Substitutions in a nanobody against a Helicobacter rhodanese domain-containing protein

The target is a rhodanese domain-containing protein from Helicobacter: MNYSPIHPSSAEPICSANVIALLENTPDIQIIDIRESSDYAVDHIDGAKNFPMQDFASLSQEILAHPQTAYLLHCYSGYTVSVYGSYLVEMGAKNVYYFDESFYELKQALQNHHKQEQ

The starting binder is a nanobody, numbered sequentially along its chain: QVQLVESGGGLVQPGGSLRLSCAASGSISSIILMGWYRQAPGKQRELVAHIFIDGMTLYADSVKGRFTISRDNAKNTVYLQMNSLKPEDTAVYYCNELSVSRSPSNPRGYIAHPSWGQGTQVTVSS

The two are predicted to dock like this:
């Protein structure tokens, strides 16, 4: 009965096993970091835009204004972005993905891929 | 935790109006959005409207121009003014909220599990 991930109205989850394929197949994808600005300032994914959790209105407006643009949302653990993804799809977002693992796993996957390209 | 109580549902003729209320209580200072969803018999729950903490609103296409969501911050209450009601608006209407939860042991915070009200029935029939 509650708004729940068991309904088919959720954004697509991405894990470290698939994130590289997503990035390679979608080169214009926008990476969104919803962690606090202080954490973003210490370390973040290159090119990611920061929308701290209280800026969900601004993030929603950005995504809904660009229905053809793909967005990959991440946080520290994947939980908050899974909730955001569900709300965004219900609001009409078409191309929203969320990283379903920790920030550190995302960084590790990107670092490993960079090494393989050497 | 946030508790939500809906009111204002009822039976109304097509073309009529109703105003739903959703009063929030508990840990309300961290709420970042509130909204209304509805579920008709045999259908999935669907978004009706959201109102964000900054006043931004979003509406489902099926209700744009007929429904208005608003907020009274002094009463911690969100309203849904429903005008020009149609039989297809018949549903149980649920209020919902998202909030950021922070604690000394988790200062980074997270989106708390969304709270939902018990629902209020709206029936539009002649």

Every structure and binding change here is computed, not measured.

Is N96V a gain or a loss for binding? A large loss, by prediction. In the starting design, Asn96 of the binder's CDR3 loop lies against target Tyr87 and forms a hydrogen bond with it. Valine is similar in size, but its side chain cannot make that bond, which may be why the variant has no reliable placement on the target. The starting design remains the running best.

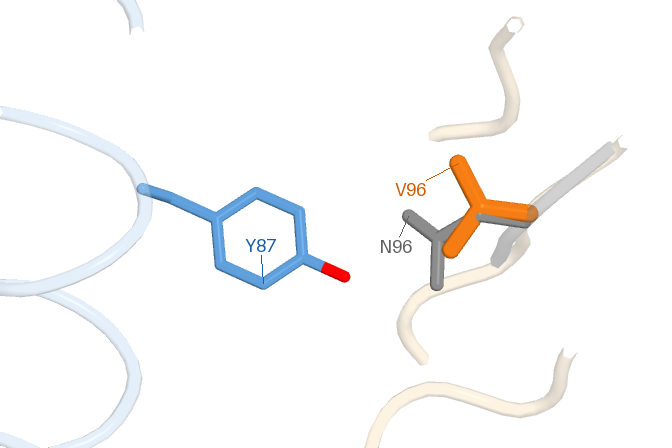
N96V laid onto the earlier design's pose, with the old side chain in gray, the new one in orange and target Tyr87 in blue. Here and below, any dashes link polar atoms that lie close in one sampled model; the text counts only contacts that most of the models share.

Is L98I something I'd regret ordering? Probably, as predicted binding gets far worse. Leu98, also in CDR3, touches the aromatic rings of target Phe56 and Tyr87. Isoleucine is just as greasy but branches closer to the backbone, and the variant settles into no convincing pose. The altered shape may fit poorly in this particular design, though the contacts do not explain so large a drop.

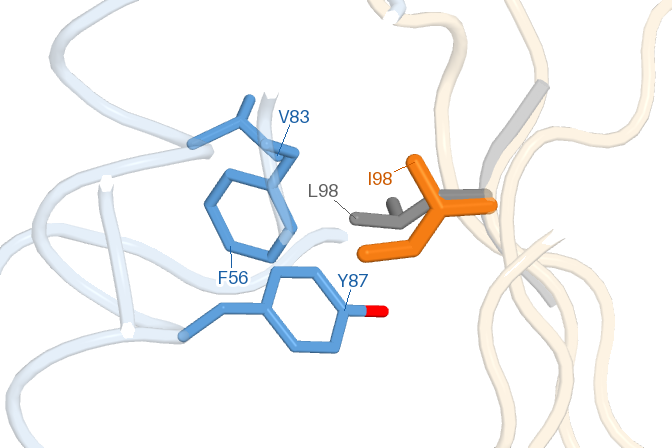
L98I beside target Phe56, Val83 and Tyr87.

Does F52A+N96F reduce the binder's hold on the target? Yes, the modelled hold is much reduced. Phe52 in CDR2 covers target Phe56, Ala57 and Met91, a nonpolar patch that alanine would leave largely bare. Phenylalanine at binder position 96 adds bulk and gives up the hydrogen bond to target Tyr87. No dependable complex emerges, and either substitution could be responsible.

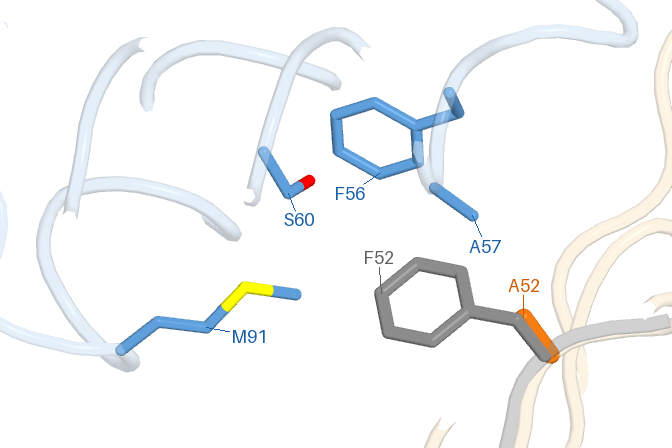
F52A laid onto the earlier design's pose, with target Phe56, Ala57, Ser60 and Met91.

Would F52V+L98M count as affinity maturation? No, it sharply erodes predicted affinity. Binder Phe52 and Leu98 both meet target Phe56, so trading one for a short valine and the other for a flexible methionine may loosen the same hydrophobic cluster twice. The variant's position on the target is uncertain, and the two effects cannot be separated.

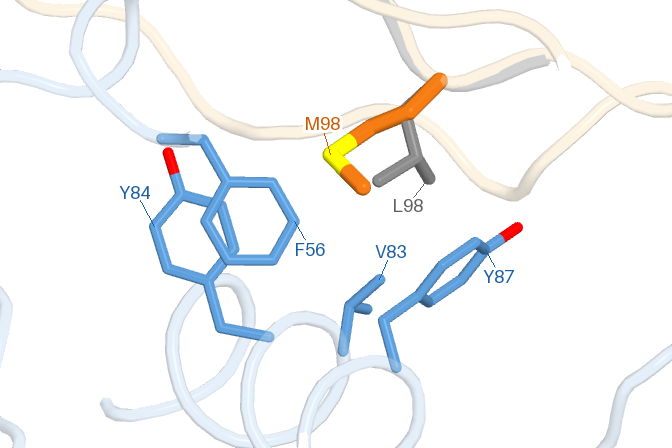
L98M laid onto the earlier design's pose, with target Phe56, Val83, Tyr84 and Tyr87.

Is binding lower or higher after S30R+M56S? Much higher, in the prediction, and this variant becomes the running best. Position 30 in CDR1 makes no lasting contact as either serine or arginine. In CDR2, Met56 rests against target Ala57 and Gln61, which serine only grazes. Elsewhere, binder Tyr37 picks up target His7, while binder Leu58 loses target Leu64. A small polar residue may suit position 56 better than a long flexible one, but these contacts do not account for the size of the gain, and neither substitution can take the credit alone.

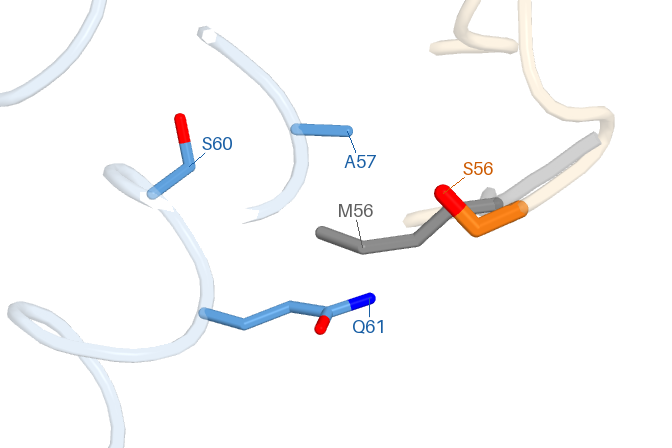
M56S beside target Ala57, Ser60 and Gln61.

Is I53S a gain or a loss? A predicted gain, and it is carried forward. Ile53 in CDR2 hardly reaches target Gln54, whereas serine forms a hydrogen bond with it. CDR1 joins in, with Arg30 now touching that glutamine and the backbone of Ile31 bonding to it. A hydroxyl is a natural partner for a glutamine amide, so the likely benefit is a better polar match.

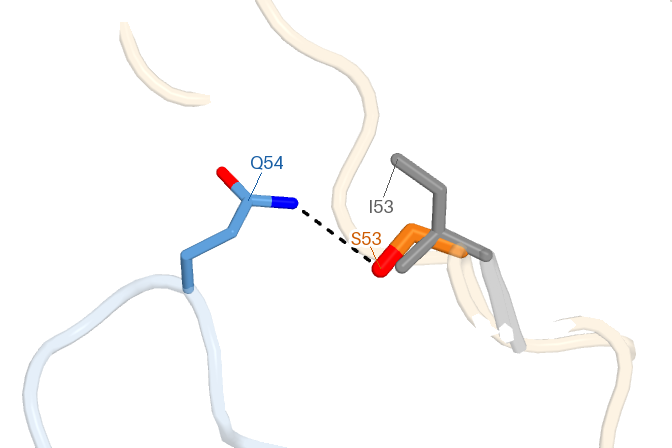
I53S beside target Gln54.

Would I regret ordering L33K? Probably, since binding is expected to be far worse. Leu33 in CDR1 nestles against target Phe56 and Tyr87. With lysine there, the binder finds no trustworthy pose, plausibly because burying a charge against two aromatic rings strips away its water without supplying an opposite charge.

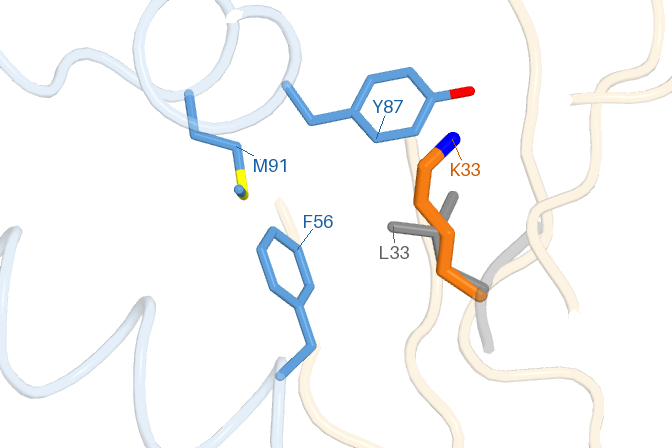
L33K beside target Phe56, Tyr87 and Met91.

Does I32Y weaken the hold on the target? Yes, the computed hold is reduced. In the running best, Ile32 of CDR1 contacts target Phe56 and Tyr84, while tyrosine lies against target Met53 and Gln54 instead. Binder Arg30 and Ile31 both lose their links to Gln54, and new contacts from binder Arg45 and Tyr110 apparently do not compensate. The ring may be too large for the space that isoleucine occupies.

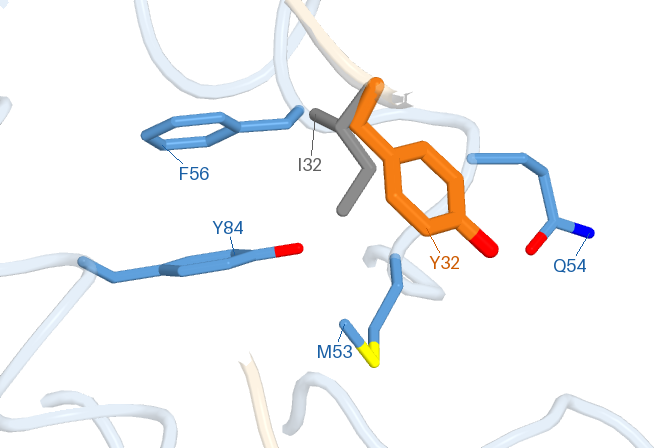
I32Y beside target Met53, Gln54, Phe56 and Tyr84.

Would L33K+R108K mature affinity? No, predicted affinity falls steeply, and the complex has no well-defined arrangement. Arg108 in CDR3 touches target Tyr76 and forms a salt bridge with target Asp39, and lysine keeps the charge but lacks arginine's broad, flat tip. Since L33K alone is very damaging beside target Phe56 and Tyr87, this variant says little about binder position 108.

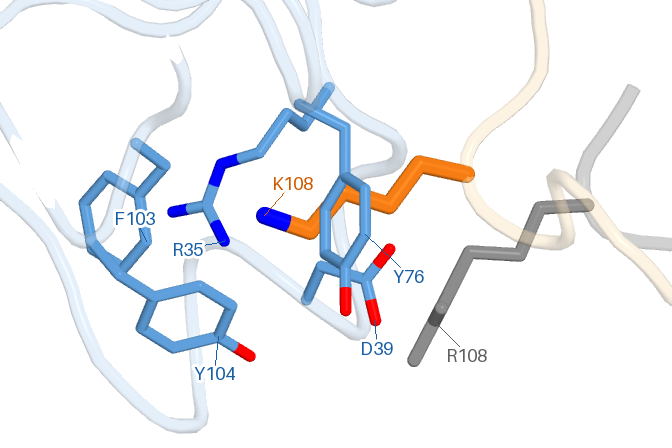
R108K laid onto the earlier design's pose, with target Arg35, Asp39, Tyr76, Phe103 and Tyr104.

Is binding lower or higher after I111S? Higher, as modelled, and the substitution joins the running best. Ile111 in CDR3 spans target Met53, Thr80, Val83 and Tyr84. Serine sits against target Tyr79 instead, and the backbone of neighbouring binder Ala112 gains a hydrogen bond to target Thr80. The loop seems to settle differently, which may be worth more than the lost hydrophobic contacts and the salt bridge from binder Arg108 to target Asp39, which also goes.

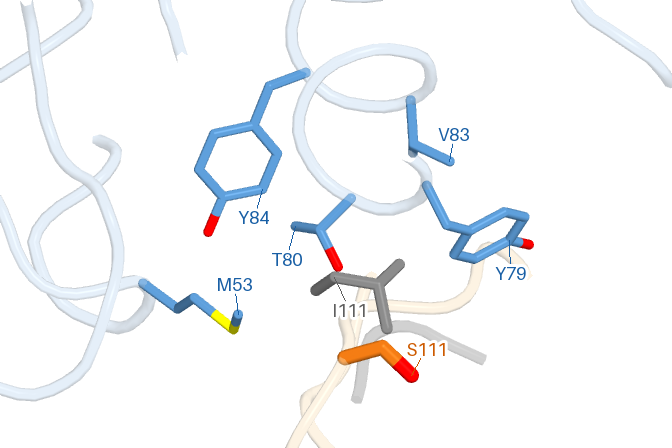
I111S beside target Met53, Tyr79, Thr80, Val83 and Tyr84.

Is I31V+S111G a gain or a loss? Seemingly neither, as the prediction is a wash. Valine at binder position 31 loses the backbone hydrogen bond to target Gln54, and glycine at 111 trades target Tyr79 for a faint brush with Met53 and Thr80. Unless the two effects cancel, neither that bond nor the serine hydroxyl is essential. The running best keeps Ile31 and Ser111.

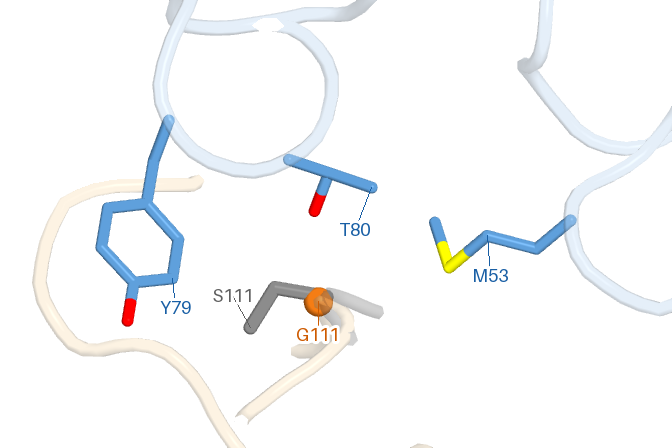
S111G beside target Met53, Tyr79 and Thr80.

Is S111L an order I'd regret? Not really, since predicted binding is about the same. Leucine recovers the contacts that isoleucine had with target Met53, Thr80, Val83 and Tyr84, and binder Arg108 regains its salt bridge, but the bond from binder Ala112 to target Thr80 disappears. This looks like an even trade between two arrangements, so small size alone cannot explain serine's advantage over isoleucine. Serine stays.

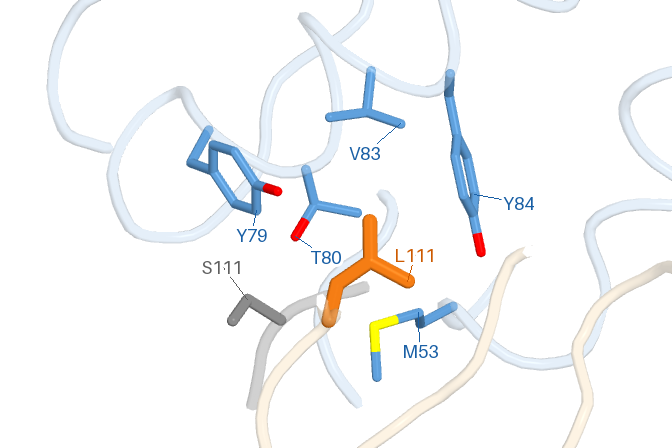
S111L beside target Met53, Tyr79, Thr80, Val83 and Tyr84.

Does I32H loosen the binder's hold? Yes, the predicted hold is far weaker. Histidine touches target Met53 and forms a hydrogen bond with its backbone, but abandons isoleucine's contacts with target Gln54, Phe56 and Tyr84. Binder Ile31 also loses its bond to Gln54. As with tyrosine, a ring here moves away from the aromatic patch, and the new polar contact appears to be poor compensation.

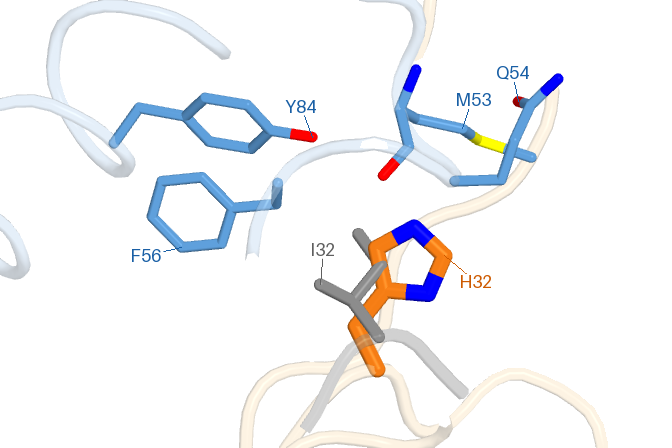
I32H beside target Met53, Gln54, Phe56 and Tyr84.

Would D54W be an affinity-maturing change? No, computed affinity drops a long way. Asp54 in CDR2 only skims target Ala57. Tryptophan reaches target Met53 and Phe56, but with the whole binder docked differently. The large ring may be incompatible with the original arrangement, so a lightly engaged position does not necessarily offer room to grow.

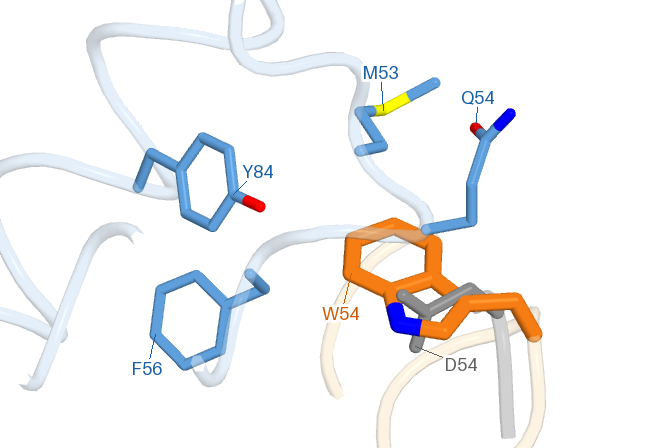
D54W with the old binder laid onto the new pose, beside target Met53, Gln54, Phe56 and Tyr84.

Is binding lower or higher after L33V+A112Y? Much lower, by prediction. Valine at binder position 33 still meets target Phe56 and Tyr87. Tyrosine at 112 lies across target Phe56, Thr80 and Val83, but the backbone bond to Thr80 is gone. Binder Phe52 also loses target Met91, and binder Leu98 loses target Tyr84. The tyrosine may crowd the hydrophobic cluster, or the shorter valine may underfill it.

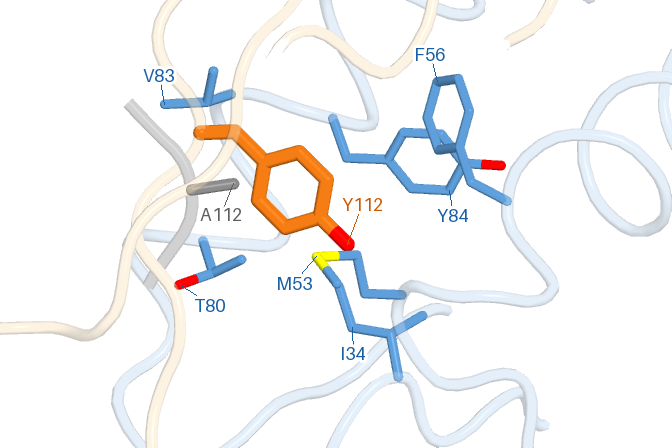
A112Y beside target Ile34, Met53, Phe56, Thr80, Val83 and Tyr84.

Is P114L a gain or a loss? A large modelled loss. Pro114 in CDR3 fits against target Val83 and Tyr87, and leucine keeps only the tyrosine. New hydrogen bonds appear elsewhere, but binder Ile31, Leu47 and Phe52 lose contact with target Gln54, Met91 and Ser60, respectively. Proline restricts the backbone, so it may hold CDR3 in a shape that suits the wider interface.

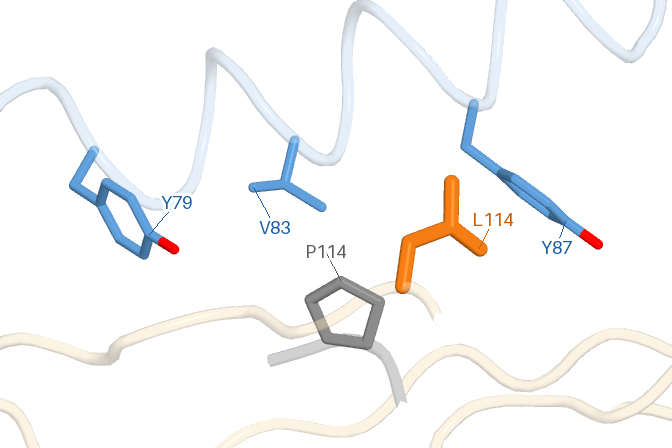
P114L beside target Tyr79, Val83 and Tyr87.

Would I regret ordering I32V? Not really, as expected binding is essentially unchanged. Valine keeps target Phe56 while letting go of Gln54 and Tyr84, and binder Ala112 picks up the latter. Set beside tyrosine and histidine, this suggests that position 32 needs a compact aliphatic side chain that stays on target Phe56. The running best retains isoleucine.

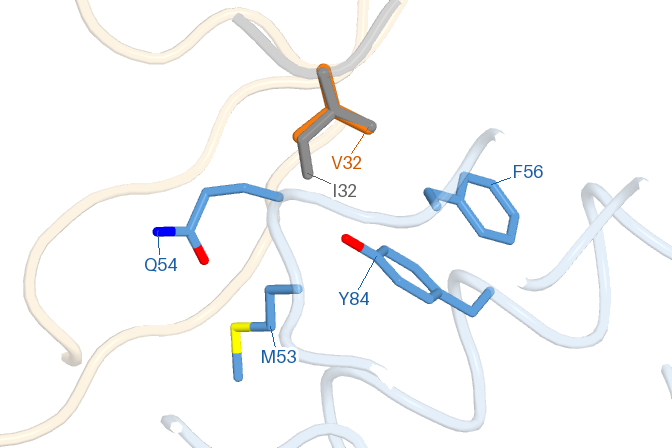
I32V beside target Met53, Gln54, Phe56 and Tyr84.

Does L98I reduce the hold when made in the current running best? No, the predicted hold is about the same. Isoleucine keeps target Tyr84 and Tyr87 but loses Phe56, while binder Tyr110 and Ala112 gain target Met53 and Tyr84, respectively. The same substitution is very costly in the starting design, so the intervening changes seem to make the interface more forgiving here. Leucine stays.

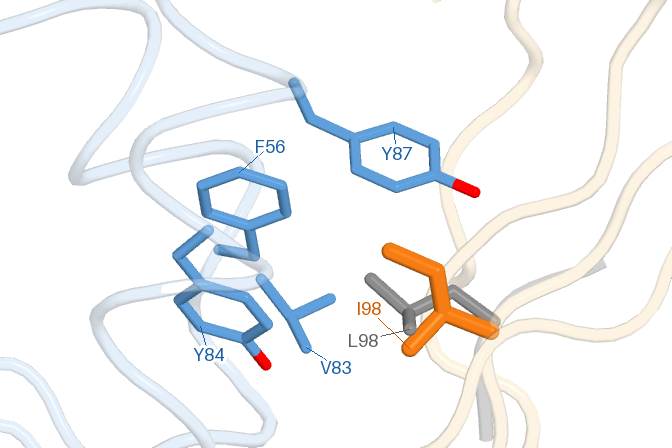
L98I beside target Phe56, Val83, Tyr84 and Tyr87.

The best design overall carries S30R+I53S+M56S+I111S, has a confidently modelled interface and is predicted to bind far better than the start: QVQLVESGGGLVQPGGSLRLSCAASGSISRIILMGWYRQAPGKQRELVAHIFSDGSTLYADSVKGRFTISRDNAKNTVYLQMNSLKPEDTAVYYCNELSVSRSPSNPRGYSAHPSWGQGTQVTVSS

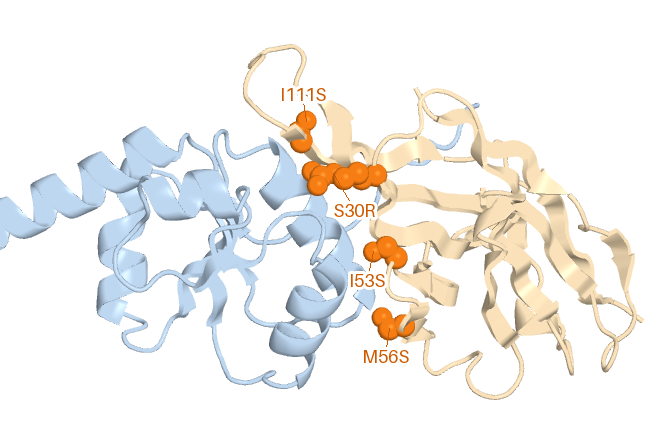
The whole final complex, with the target in pale blue, the binder in pale orange and the side chains that differ from the start as orange spheres.

The predictions favor a binder that covers the target's helical patch of Phe56, Tyr84, Tyr87 and Met91 with well-fitted hydrophobic side chains. On the binder, that means isoleucine or valine at 32, leucine at 33 and leucine at 98, where tolerance of isoleucine depends on the rest of the design. Binder Phe52 belongs to this cluster too, although it is only ever replaced alongside another substitution. Binder Asn96, with its hydrogen bond to target Tyr87, and the rigid Pro114 are both worth keeping.

Around that core, the predictions favor serine at binder position 53 to pair with target Gln54, and Arg30 with Ser56 as a combination. At binder position 111, serine beats isoleucine and leucine does about as well as serine. The things to avoid are lysine at 33, rings at 32, tryptophan at 54, hydrophobic replacements at 96, leucine at 114 and the pair L33V+A112Y. New contacts at the edges seldom improve predicted binding when they come at the expense of the fit around target Phe56 and Tyr87.